Researcher: The target is a putative quinol monooxygenase from Uliginosibacterium paludis: MRPERELSSGGVPRRSQLPHCRLLQSKRNGNVMEAIHLLVLIETQPGKRAIQIEAFEALRPLVLAEPGCIQYELFSDDEDENRFILVEKWASREALVAHGKTAHMVAAVARNPGFRAKPASVIRMSPVGN

The starting nanobody, numbered sequentially along its chain, is: QVQLVESGGGSVQAGGSLRLSCVASGDTVDLNIMGWFRQAPGKEREGVAALHKKVGVTYYADSVKGRFTVSLDNAKNTVYLQMNSLKPEDTALYYCAANDFSDYLSLSRDWYDYWGQGTQVTVSA

Backbone model:
């Protein structure tokens, strides 16, 4: 799992070489809002890999059209056909709250137990090097 | 602001039952996910059960499936954990937790921003 972060000694970049990288308005004081980054670990029931992919392909265009959705991408784990990683980025907490209330996400949450082995493990992340 | 208050803990013998309650107050209309966690002495806090407030979908840790049931009374802003067939291994401090910004039904503690103070459950052999 190496999107573009962690990255040391030839295998990972730990340089602040991001284009246009200025110190983003980080939380230097507690009142500055920042984008929300999520790493979502998904495991399907045996034999249900294709259903996860189909569900994501149907859902992604709707999610990308939501106000404040910056990134919504699904990756498979090359070492386990039943595991996936969903990477999300949202412009604000308010965008993420609104996302959870959309009809398409309510429907997706209702369907997920039919093909997932367990609930997603979700990690909130911050870019390194801000 | 959201505040969570657990109650219903106590001592029971193995095989017994308890029902925990978690009353949510404050800006509760935006809560999406409610969860129950527990921490046994010397162990890390672990997810027990989660419930999606709007859809009603639930998920349980393998160790409690079939014995524990999470449910919701929206009118009272109260989430319950019905614990049946209790074992000494269920002895722990039980926490209610909530998430108001995403729809993920998760047993990961990092996913929850609001926490109660906990209620003790003790199951004797």
């Amino acid at each position: 799992m190496r999107p573009e972060r962690e990255l040391s000694s030839g295998g990972v970049p730990r340089r602040s070489q991001l284009p246009h990288c200025r110190l983003l308005q980080s939380k230097r004081n507690g009142n500055v809002m920042e984008a929300i980054h999520l790493l979502v670990l998904i495991e399907t029931q045996p034999g249900k890999r294709a259903i996860q992919i189909e569900a994501f392909e149907a859902l992604r265009p709707l999610v990308l059209a939501e106000p404040g959705c910056i990134q919504y991408e699904l990756f498979s784990d090359d070492e386990d056909e039943n595991r996936f990683i969903l990477v999300e980025k949202w412009a604000s907490r308010e965008a993420l709250v609104a996302h959870g209330k959309t009809a398409h996400m309510v429907a997706a949450v209702a369907r997920n137990p039919g093909f997932r082995a367990k609930p997603a493990s979700v990690i909130r992340m911050s870019p390194v090097g801000n | 602001q959201v505040q969570l208050v657990e109650s219903g803990g106590g001592s029971v013998q193995a095989g017994g039952s308890l029902r925990l309650s978690c009353v949510a107050s404050g800006d509760t209309v935006d809560l999406n996910i409610m969860g129950w966690f527990r921490q046994a002495p010397g162990k890390e806090r672990e997810g027990v059960a989660a419930l999606h407030k709007k859809v009603g979908v639930t998920y349980y840790a393998d160790s409690v499936k079939g014995r524990f049931t999470v449910s919701l009374d929206n009118a009272k802003n109260t989430v319950y954990l019905q614990m049946n067939s209790l074992k000494p291994e269920d002895t722990a401090l039980y926490y209610c937790a909530a998430n108001d910004f995403s729809d993920y039904l998760s047993l990961s503690r990092d996913w929850y921003d609001y926490w109660g103070q906990g209620t003790q459950v003790t199951v004797s052999a």

Modeller: All structures and outcomes here are computed rather than measured, with each change judged by how its predicted interface fares.

Researcher: What does Phe101Tyr do in the binder's CDR3?

Modeller: It comes out level in the prediction. Phenylalanine already rests against the target's Arg93, Leu96 and Arg124. Tyrosine keeps those contacts, reaches target Val97 and hydrogen bonds to Arg124, with no net gain. Either ring seems to suit, and the starting design remains the template.

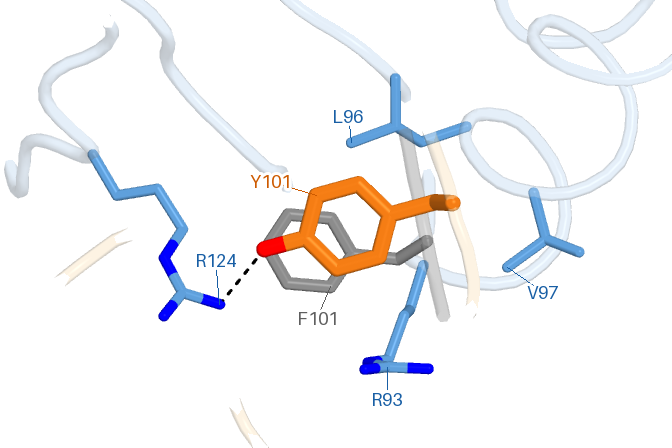
Phe101Tyr beside target Arg93, Leu96, Val97 and Arg124, with the old side chain gray, the new one orange and target residues blue. Throughout, dashed lines are the polar contacts of just the one model drawn; the discussion ignores those that don't recur across predictions.

Researcher: And Tyr59Met, in CDR2?

Modeller: Again the prediction is about even, so the template stays. Tyrosine lies against target Lys118 and Pro119, while methionine holds only the proline. The binder's Trp111 and Asp113 also let go of target Arg124, at no evident cost.

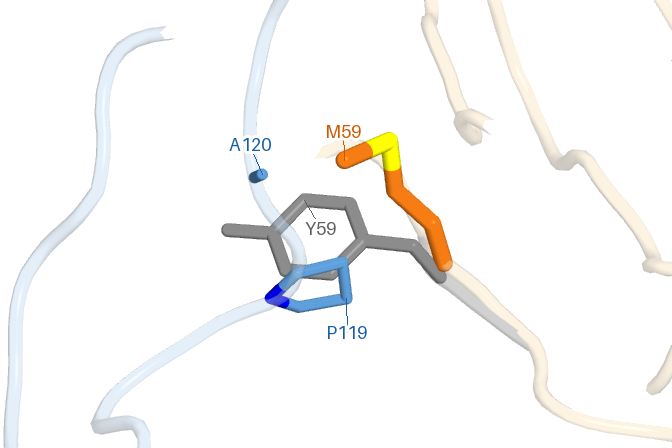
Tyr59Met near target Pro119 and Ala120, with the old binder laid onto the new pose.

Researcher: What about Asp30Gln/Asp110Ser?

Modeller: That is a far better predicted binder and becomes the template. In CDR1, Asp30 only grazes target Lys101, and glutamine finds no lasting partner. In CDR3, Asp110 hardly reaches target Arg124, whereas serine hydrogen bonds to the backbone of target Val122 and bonds through its own backbone to Arg124. The binder's Asn99 also gains a hydrogen bond to target Arg93, and its Asp100 and Phe101 meet target Val97. A small hydroxyl side chain may let the loop settle against the target's strand, though neither substitution is tested alone.

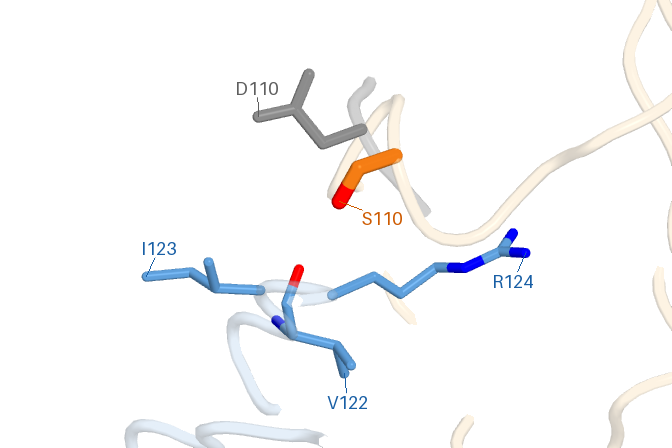
Asp110Ser beside target Val122, Ile123 and Arg124.

Researcher: How does Tyr104Met fare?

Modeller: It falls far behind in the prediction. This CDR3 tyrosine sets its ring against target Val40, Ala120 and Val122 and hydrogen bonds to target Glu88. With methionine, no reliable binding arrangement emerges. A flexible hydrophobic chain probably cannot replace both the flat ring and its polar tip.

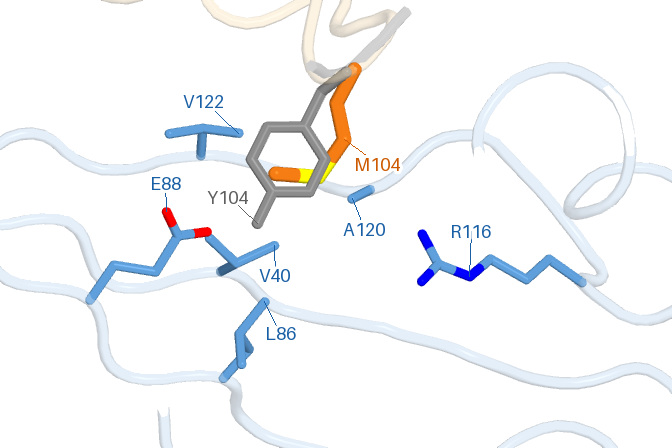
Tyr104Met among target Val40, Leu86, Glu88, Arg116, Ala120 and Val122.

Researcher: What happens with Tyr59Val/Ser108His?

Modeller: The pair gives a much poorer predicted binder. In the template, Tyr59 covers target Lys118 and Pro119, and Ser108 in CDR3 hydrogen bonds to the backbone of target Val122. The variant cannot be placed with confidence. Valine has less reach and histidine may crowd the strand, but either or both could be responsible.

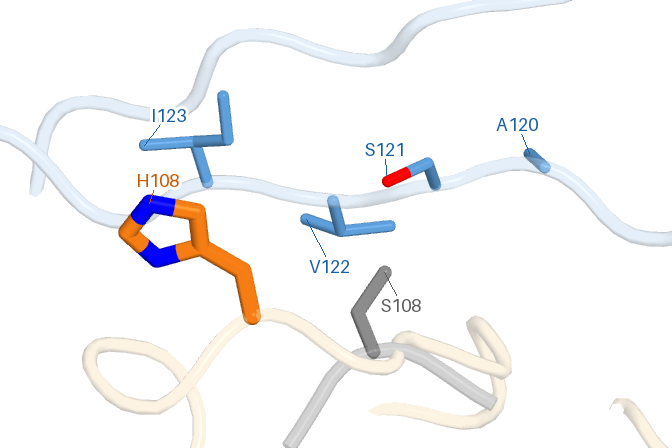
Ser108His beside target Ala120, Ser121, Val122 and Ile123.

Researcher: And Tyr59Ile/Ser110Leu?

Modeller: It also trails by a wide margin in the prediction. Isoleucine keeps target Pro119 but loses Lys118. Leucine has no hydroxyl for the Val122 backbone, and position 110 loses its hold on the target altogether, including the bond to Arg124. The bond from binder Asn99 to target Arg93 goes too. This fits a need for serine at 110, although the substitution at 59 could contribute.

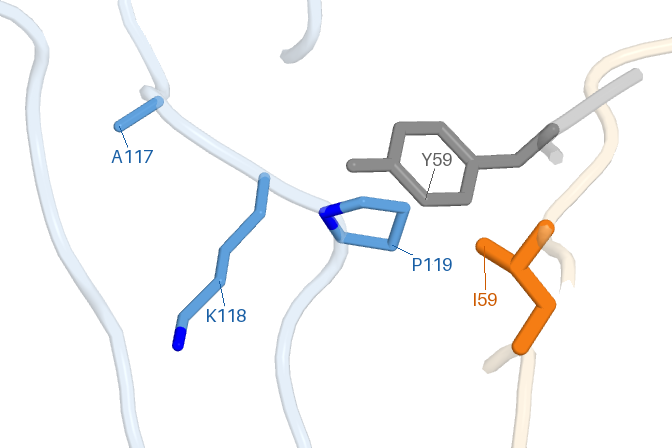
Tyr59Ile near target Ala117, Lys118 and Pro119.

Researcher: What does Ser108Asn do by itself?

Modeller: It makes a far poorer predicted binder. Asparagine can form hydrogen bonds, yet it loses serine's bond to the target's Val122 backbone and finds no stable replacement. The nanobody shifts, gaining some packing elsewhere but breaking the bonds from its Asn99 to target Arg93 and its Ser102 to the backbone of target Gly100. Polarity alone seems insufficient here, and serine's short reach probably matters.

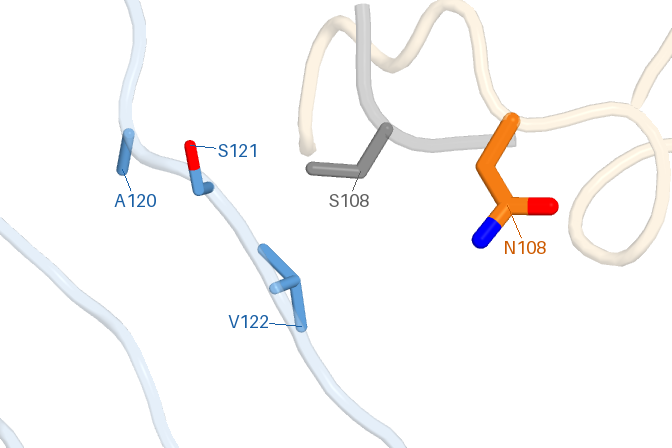
Ser108Asn beside target Ala120, Ser121 and Val122.

Researcher: How about Ser108Tyr/Ser110Phe?

Modeller: That lands far behind, with no trustworthy predicted placement. Both serines hydrogen bond to the backbone of target Val122, so they sit close to the strand. Two aromatic rings probably do not fit there, though their separate effects are unknown.

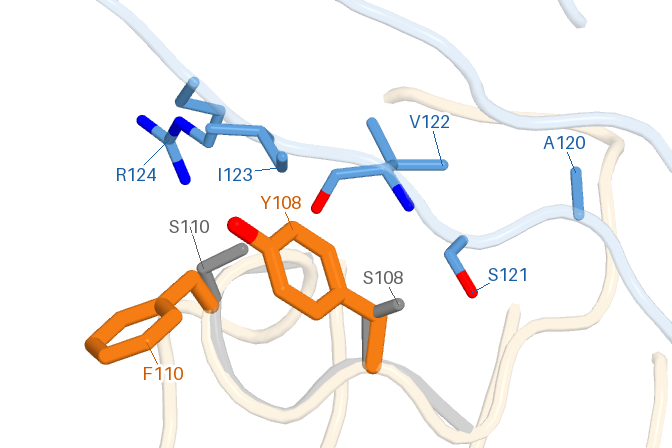
Ser108Tyr/Ser110Phe along target Ala120 to Arg124, with the variant laid onto the earlier design's pose.

Researcher: What comes of Val55Tyr/Asp103Leu?

Modeller: A much poorer predicted binder. Val55 in CDR2 nestles against Val106, Val109 and Ala110 on a target helix, and tyrosine keeps none of these. In CDR3, Asp103 touches target His99 and sits near the like charge of target Glu88. Leucine removes that charge and meets target His99, Gly100 and Met105, but the binder's His52 loses target Val109 and its Asn99 loses Arg93. Extra bulk at either position may unseat the loops.

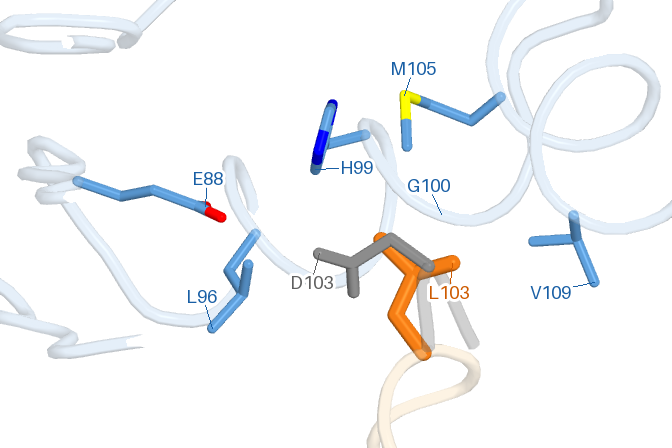
Asp103Leu among target Glu88, Leu96, His99, Gly100, Met105 and Val109.

Researcher: And Asp103Ser alone?

Modeller: It comes out ahead in the prediction and is the new template. Serine only brushes target Leu96, His99, Gly100, Met105 and Val109, so added packing is an unlikely cause. More plausibly, it relieves the repulsion between the aspartate and target Glu88 without adding bulk.

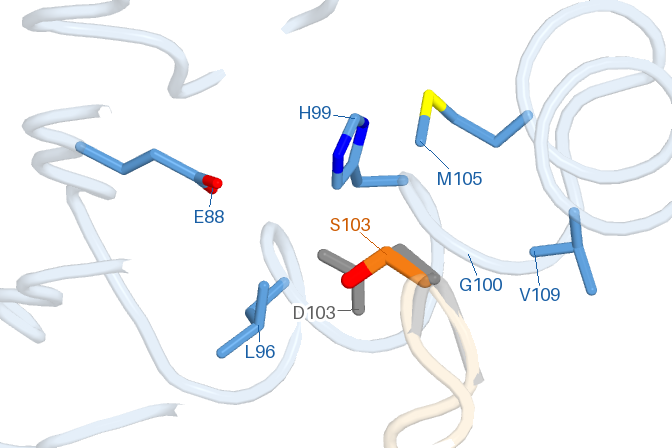
Asp103Ser among target Glu88, Leu96, His99, Gly100, Met105 and Val109.

Researcher: What about Ser103His/Ser106Thr, both in CDR3?

Modeller: They come out behind in the prediction. Histidine presses more fully on target Gly100, Met105 and Val109 than serine does, but threonine loses Ser106's hydrogen bond to the backbone of target Ala120 and only skims Val122. The binder's Tyr104 also loses its packing against target Glu88. Histidine may be pushing the loop out of place, but this trial cannot separate the two substitutions.

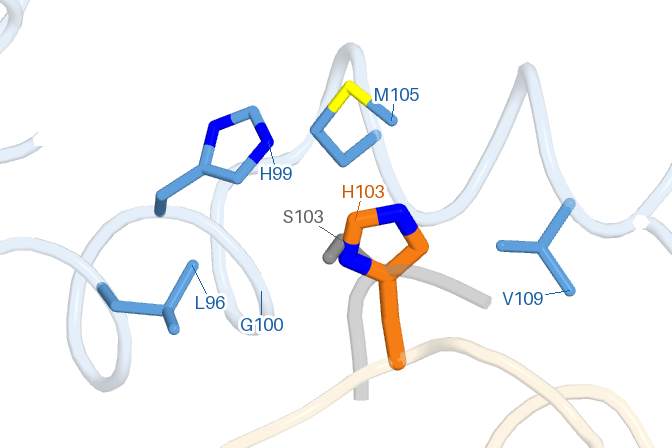
Ser103His beside target Leu96, His99, Gly100, Met105 and Val109.

Researcher: How does Tyr59Leu compare?

Modeller: It is a far poorer predicted binder. Leucine keeps target Pro119 and gives up Lys118, while over in CDR3, Asn99, Asp100 and Ser102 lose their links to target Arg93, Val97 and Gly100. Methionine gives up the same lysine harmlessly in the starting design, so the local contacts do not explain this drop.

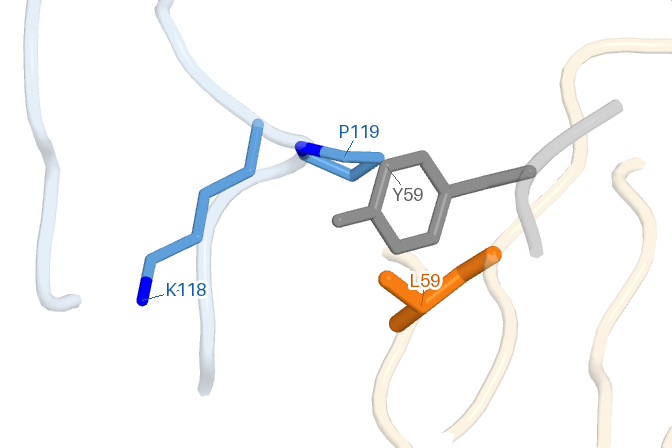
Tyr59Leu near target Lys118 and Pro119.

Researcher: And Tyr59Phe/Tyr104Leu?

Modeller: The prediction puts it far behind. Phenylalanine preserves both contacts with target Lys118 and Pro119. Leucine loses Tyr104's packing and its hydrogen bond to target Glu88, making only glancing contact with target Val40, Val109, Asn112 and Arg116. The same three CDR3 links disappear as with Tyr59Leu. Given the result for Tyr104Met, position 104 is the likelier cause, though it is not isolated here.

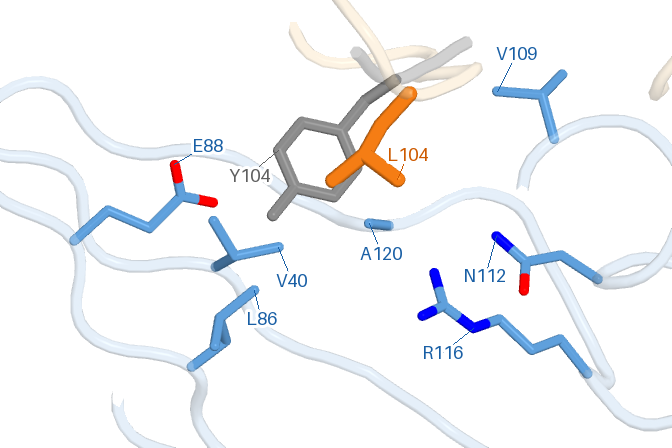
Tyr104Leu among target Val40, Leu86, Glu88, Val109, Asn112, Arg116 and Ala120.

Researcher: What does Val57Ile/Trp111Ile do?

Modeller: It too is a much poorer predicted binder. At 57 in CDR2, valine grazes target Val109 and Ala110, and isoleucine is just as tentative with Val109 and Pro113. In CDR3, Trp111 spans target Leu38, Leu96 and Val122, of which isoleucine reaches only Val122. The binder's Asn99 and Phe101 also lose target Arg93. Losing the broad ring over this hydrophobic patch probably matters most, though the substitutions come together.

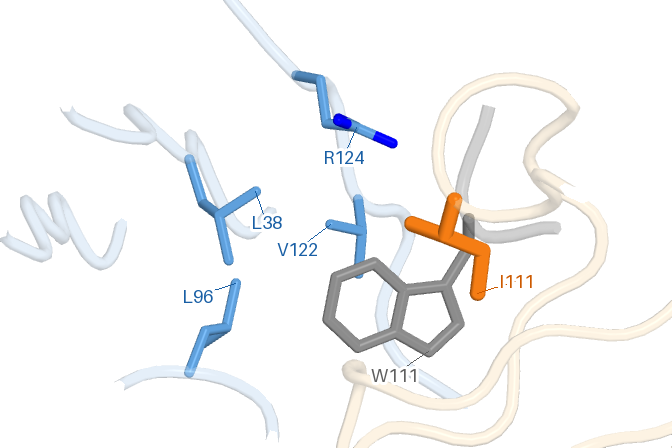
Trp111Ile beside target Leu38, Leu96, Val122 and Arg124.

Researcher: And Val57Leu/Ser106Thr?

Modeller: This pair comes out ahead in the prediction and becomes the template. Leucine turns valine's light touch into real packing on target Val109 and Pro113. Threonine keeps the hydrogen bond to the target's Ala120 backbone and adds packing on Val122, presumably through its methyl group. The binder's Tyr59 loses target Lys118, yet the design improves. Either substitution could supply the gain, and threonine's fit here suggests that histidine was the trouble in the earlier pairing.

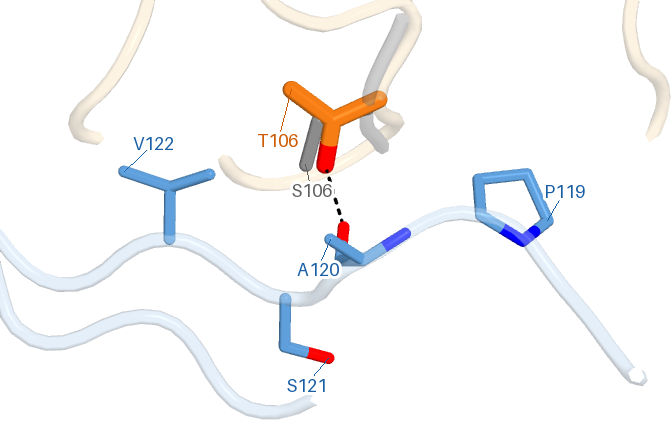
Ser106Thr beside target Pro119, Ala120, Ser121 and Val122.

Researcher: Which design is best overall?

Modeller: The one carrying Asp30Gln/Val57Leu/Asp103Ser/Ser106Thr/Asp110Ser. It is a far better predicted binder than the starting nanobody, with a confidently modelled interface in which its Gln30 now hydrogen bonds to target Lys101.

Its sequence is: QVQLVESGGGSVQAGGSLRLSCVASGDTVQLNIMGWFRQAPGKEREGVAALHKKVGLTYYADSVKGRFTVSLDNAKNTVYLQMNSLKPEDTALYYCAANDFSSYLTLSRSWYDYWGQGTQVTVSA

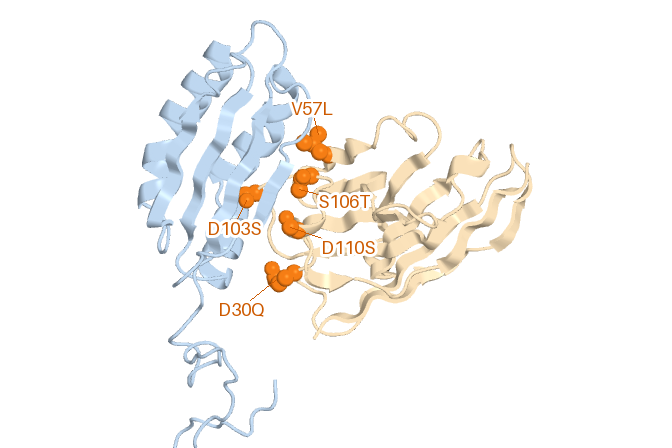
The whole final complex, with the target pale blue, the binder pale orange and side chains that differ from the start as orange spheres.

Researcher: So what does this target want from a binder?

Modeller: The predictions favor small hydroxyl side chains along the target's backbone from Ala120 to Arg124: threonine or serine at binder position 106, and serine at 108 and 110. Around them, they favor aromatic anchors, with Tyr104 bonding to target Glu88, Trp111 covering target Leu38, Leu96 and Val122, and phenylalanine or tyrosine at 101. The binder's Asn99, Asp100 and Asp113 supply polar and acidic partners for target Arg93, with Asp113 also meeting Arg124.

In CDR2, the predictions favor Val55 and Leu57 against the target's helix around Val109, and Tyr59 is the safest choice over target Pro119. Position 103 does best small and uncharged. They disfavor a negative charge near target Glu88, larger residues at 108 or 110, aliphatic replacements for Tyr104 or Trp111, and extra bulk at 55 or 103, although several of these warnings rest on paired substitutions.